# Nanobody design against a DUF3052 domain-containing protein

The target was a DUF3052 domain-containing protein from Actinomycetes.

Target sequence: MSLAAKMYIPGDIQVPCVNLPTDIDLQDIHPWAASVETARQMVQDGKSPALFYFVENSAQLARNAEELLSLWESKVNFWLFYPKAPHLGTDLSRDKTWQQLGKLGPKGTRQVGIDDRWSCLYYKNSGK

Starting nanobody, numbered sequentially along the chain: QVQLQESGGGLVQPGGSLRLSCAASGRTVSTTVSSWFRQAPGKEREFVAVAVWTLGVSFYADSVQGRFTVSRDDAKNTVYLQMNSLKPEDTAVYYCAISERSGSTGWDTYWGQGTQVTVSS

All structures and binding changes described here were computed predictions, not laboratory measurements.

## 1. Mutant S99D

S99, in the binder's CDR3, packed against target R63. The S99D mutant's predicted grip on the target was tighter than before, and it became the parent. D99 kept the packing and added a salt bridge to R63, so pairing a carboxylate with the positive arginine probably explained the gain.

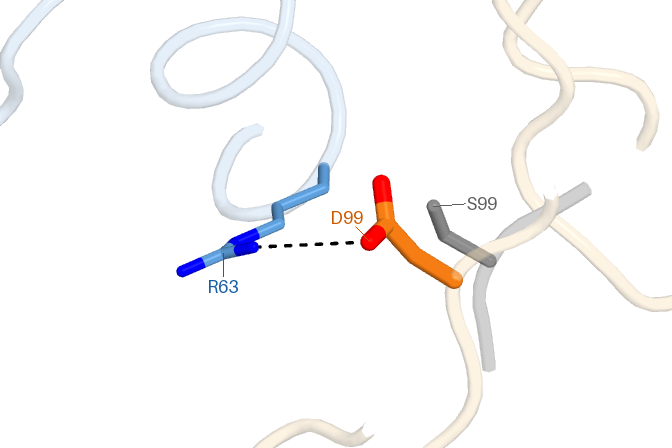
S99D beside target R63, with the old side chain in gray, the new one in orange and the target in blue. Here and below, any dashes link polar atoms that lie close in one sampled model; only those that persist from model to model count as bonds in the text.

## 2. Mutant F59M

The binder's CDR2 residue F59 rested on target Q100. Predicted engagement of the target waned with F59M, and the parent was kept. M59 touched both Q100 and target A62, but a flexible chain may have filled the space less well than a rigid ring.

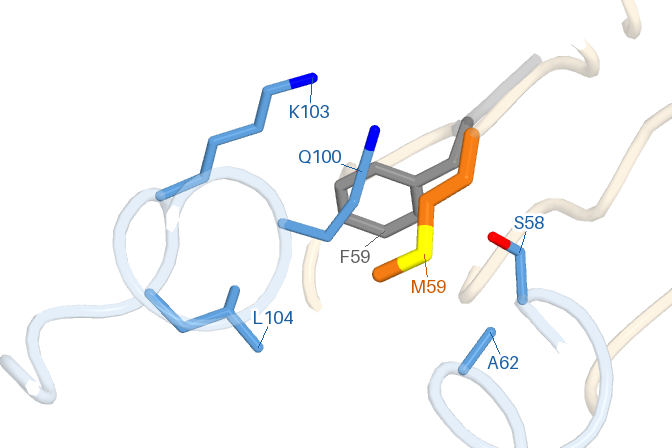
F59M with target S58, A62, Q100, K103 and L104.

## 3. Mutant F59L

F59L replaced the same ring on target Q100 with a branched aliphatic side chain. The mutant was predicted to lose much of its affinity and was dropped. It could not be placed reliably on the target, which suggested that hydrophobicity alone was not enough here.

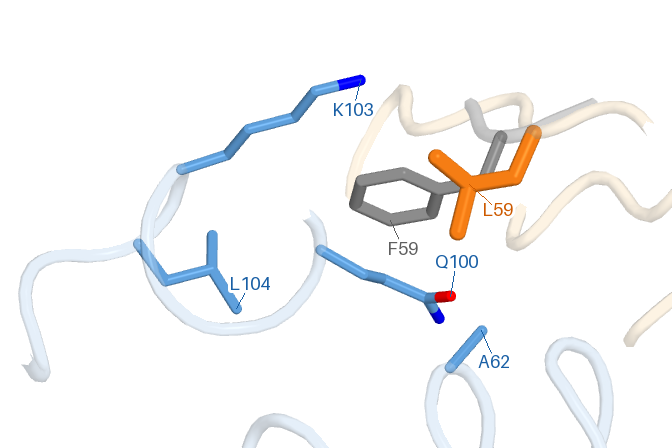
F59L with target A62, Q100, K103 and L104.

## 4. Mutant L55Y

In the parent, CDR2 residue L55 lay against target E66 and L69. L55Y was computed to be strongly unfavorable for binding, so leucine stayed. No dependable bound arrangement emerged; the larger, polar-tipped ring may have fitted poorly against this target helix.

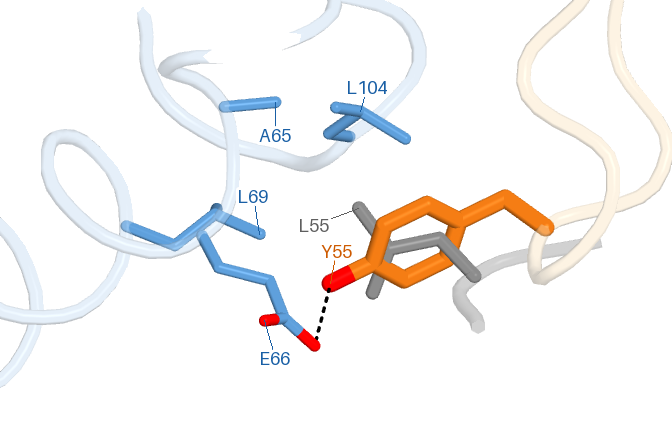
L55Y with target A65, E66, L69 and L104.

## 5. Mutant F59H

F59H put a smaller, polar ring where the binder's phenylalanine met target Q100. The predicted consequence was greatly weakened binding, and F59 was retained. The modelled complex was too uncertain to interpret, but together with methionine and leucine, histidine suggested that this position needed both a ring and a nonpolar surface.

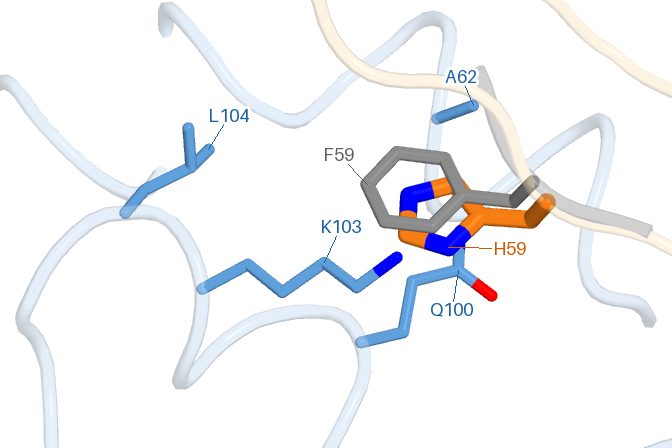
F59H with target A62, Q100, K103 and L104.

## 6. Mutant W107L

W107, in CDR3, leaned on target R63 and hydrogen-bonded to target N64. W107L was a predicted loss for binding and was not kept. Leucine still touched R63 but could not make the hydrogen bond. Elsewhere, binder F47 left target S58 and D91 and binder V50 left target A59, while binder L55 reached target A65 and L104. Losing a flat aromatic face beside the arginine may have unsettled the interface.

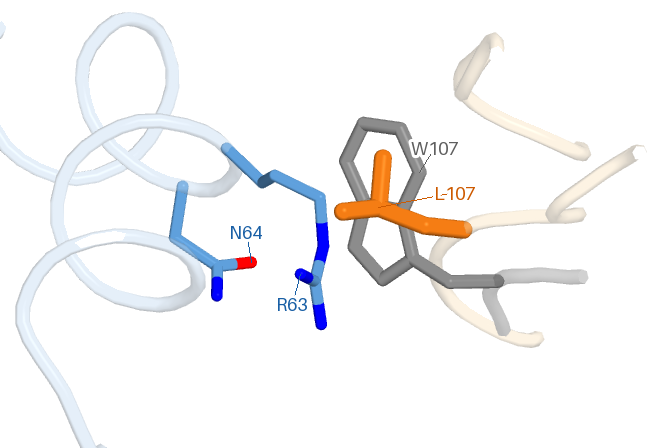
W107L with target R63 and N64.

## 7. Mutant V50F

CDR2 residue V50 sat against target A59 and A62. The V50F mutant's modelled grip was far looser than the parent's, so valine remained. F50 touched both alanines and target S58, and binder L55 gained contact with target A65 and L104. However, binder F47 lost target S58 and A59, and binder V33 lost target R63. The bulky ring probably crowded its neighbors off the target.

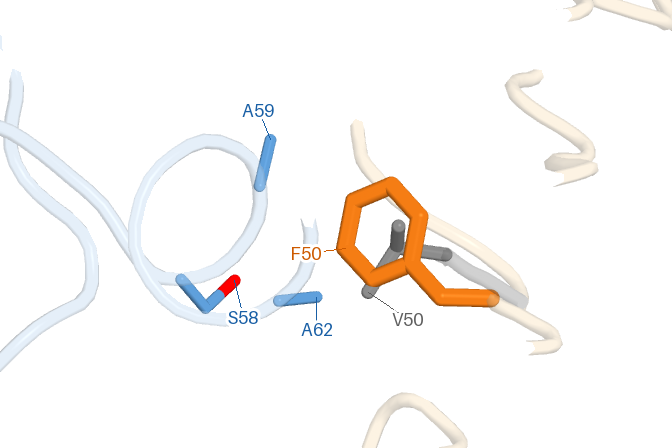
V50F with target S58, A59 and A62.

## 8. Mutant T105S

T105, in CDR3, packed against the target's S35. Predicted engagement intensified with T105S, which joined S99D in the parent. The serine only grazed target S35, while binder F59 gained contact with target L104. Removing a methyl group may have let the binder settle differently, though the contacts offered no clear explanation.

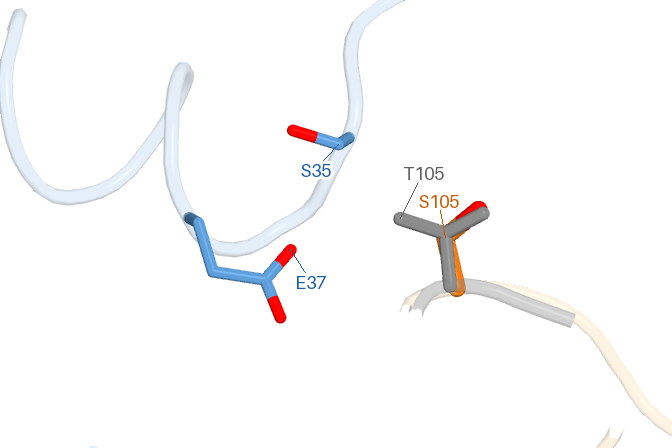
T105S with target S35 and E37.

## 9. Mutant D99G

Binder D99 packed against target R63 and formed a salt bridge with it. The D99G mutant was expected to lose a great deal of affinity, and aspartate stayed. Glycine hardly reached R63. This supported the importance of the charge pair, although added flexibility in CDR3 could also have contributed.

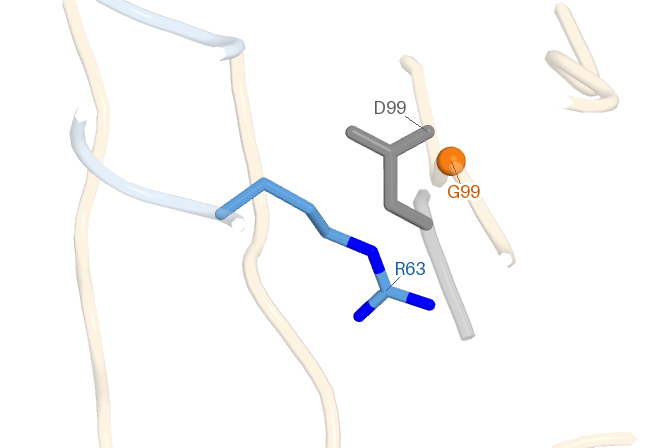
D99G with target R63.

## 10. Mutant V50I

V50I added one carbon to the binder valine that contacted target A59 and A62. The mutation was predicted to be roughly neutral for binding and was not carried forward. I50 kept both contacts, and binder L55 picked up target A65 and L104. Binder V33, F37 and F47 lost target R63, A59 and S58, respectively. The site apparently accommodated a little extra bulk without benefiting from it.

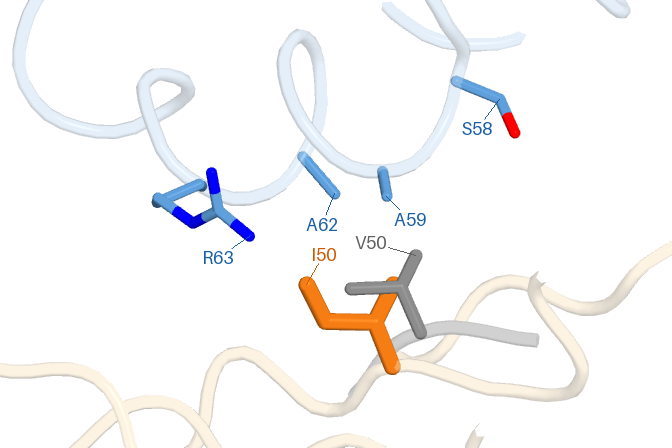
V50I with target S58, A59, A62 and R63.

## 11. Mutant V52N

V52, in CDR2, made a nonpolar contact with target A62. The computed consequence of V52N was strengthened binding, and it entered the parent alongside S99D and T105S.

N52 hydrogen-bonded to the backbone of A62 and to target E66, while binder T54 traded its hydrogen bond to E66 for packing. Binder V33 gained target A62 and binder L55 gained target A65, although binder F59 lost target L104. A compact amide probably suited this spot because it satisfied polar groups that valine could not.

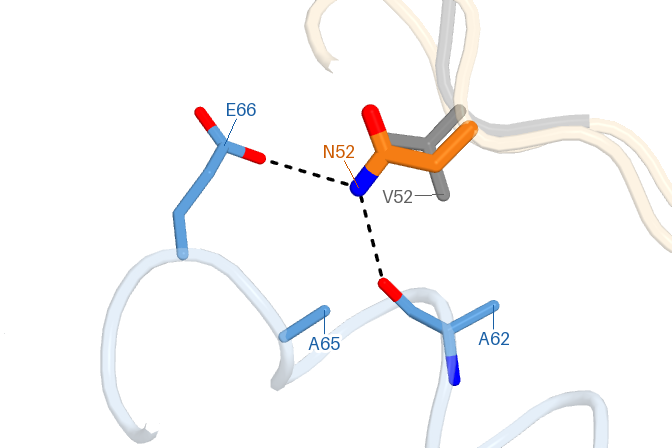
V52N with target A62, A65 and E66.

## 12. Mutant N52R

Binder N52 linked the backbone of target A62 and target E66 through hydrogen bonds. N52R was a large predicted loss for binding, so asparagine was retained. R52 hydrogen-bonded to the backbone of target A62 and R63, packed against A62 and E66, and formed a salt bridge with E66. Binder T54 returned to hydrogen bonding with E66, and binder V33 lost A62. These mostly attractive contacts did not explain the result; confining a long, charged side chain may have cost more than they repaid.

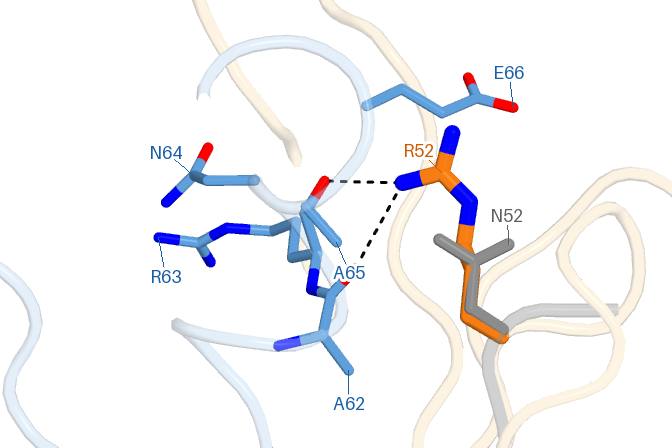
N52R with target A62, R63, N64, A65 and E66.

## 13. Mutant S35V

The binder's own S35, in CDR1, only brushed target A59. The S35V mutant's predicted grip was much looser than before, and the parent stood. Valine packed against A59, but binder F37 lost its contact there, and the hydrogen bonds from binder N52 and W107 to target E66 and N64 disappeared. The branched side chain may have acted as a wedge.

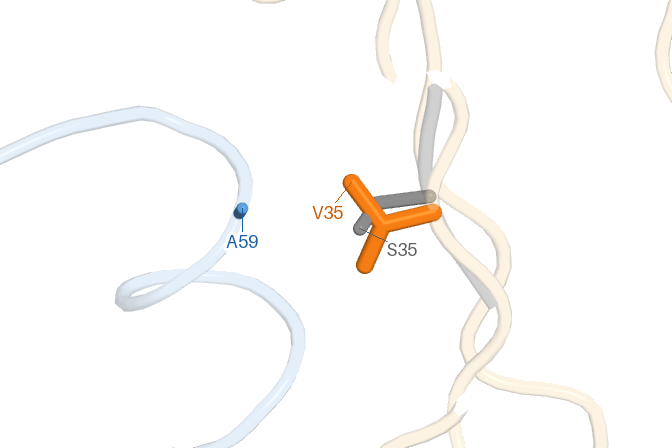
Binder mutation S35V with target A59.

## 14. Mutant W107Y

W107Y changed the binder ring that lay on target R63 and hydrogen-bonded to target N64. Modelled engagement persisted essentially unchanged, and the parent kept tryptophan. Y107 packed against R63 without the hydrogen bond, and binder F59 gained target S58. Set beside W107L, this suggested that an aromatic face mattered more than the bond to N64.

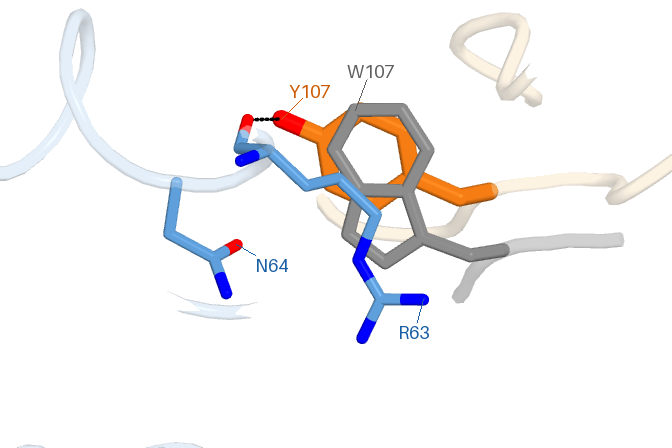
W107Y with target R63 and N64.

## 15. Mutant T54S

In the parent, CDR2 residue T54 rested against target E66. The T54S mutant was predicted to keep about the same affinity and was not adopted. S54 made only marginal contact with E66, while binder F59 reached target S58. The threonine's packing probably contributed little, perhaps because binder N52 already held E66.

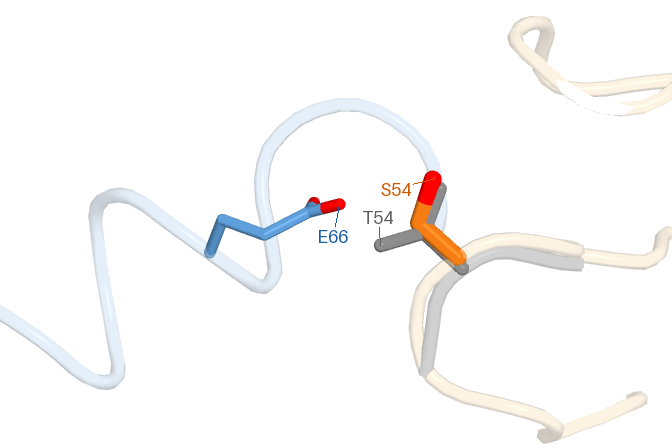
T54S with target E66.

## 16. Mutant V57F

V57, in CDR2, touched target L104. V57F was computed to be about neutral for binding, leaving the parent unchanged. F57 kept L104 and extended to target A62 and A65. Binder F59 gained target S58 and L61, but binder L55 lost L104. There seemed to be room for a ring, though the broader contact brought no predicted benefit.

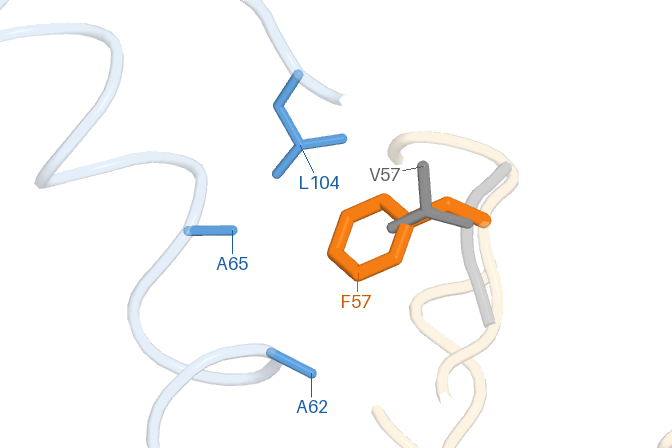
V57F with target A62, A65 and L104.

## Final design and what the predictions favored

The best design carried S99D, T105S and V52N. It was predicted to bind far better than the starting nanobody, with a confidently modelled interface.

Final sequence: QVQLQESGGGLVQPGGSLRLSCAASGRTVSTTVSSWFRQAPGKEREFVAVANWTLGVSFYADSVQGRFTVSRDDAKNTVYLQMNSLKPEDTAVYYCAIDERSGSSGWDTYWGQGTQVTVSS

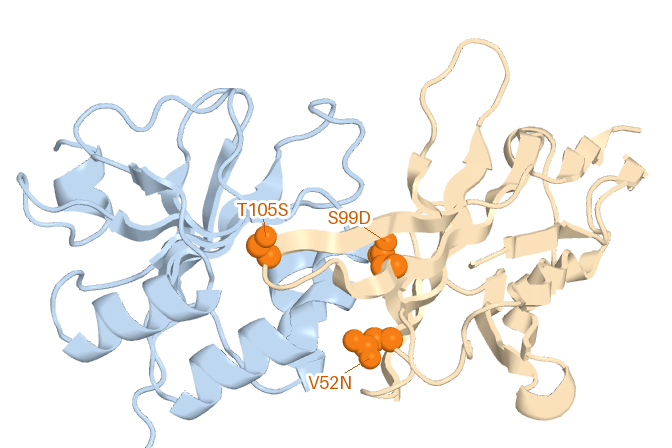
The final complex, with the target in pale blue, the binder in pale orange and the side chains of V52N, S99D and T105S as orange spheres.

The predictions favored polar and charged partners for the target helix spanning A62 to E67. Target R63 was best served by an aspartate at binder position 99 and an aromatic ring, tryptophan or tyrosine, at 107. An asparagine at binder position 52 matched the target's A62 backbone and E66. Salt bridges from binder R101 to target E67 and from binder D62 to target K96 were also present, but were never probed by mutation.

Around these, the predictions favored closely fitted packing. On the binder, that meant phenylalanine at 59, leucine over tyrosine at 55, valine or isoleucine at 50, and serine at 35 and 105, with framework F37 and F47 resting on target A59. Binder positions 54 and 57 tolerated the substitutions tried.

The predictions disfavored extra bulk near target A59, as in S35V and V50F, along with arginine at binder position 52, glycine at 99, leucine at 107 and every replacement tried for F59. Added contacts at the mutated residue were a poor guide on their own, particularly when its neighbors lost theirs.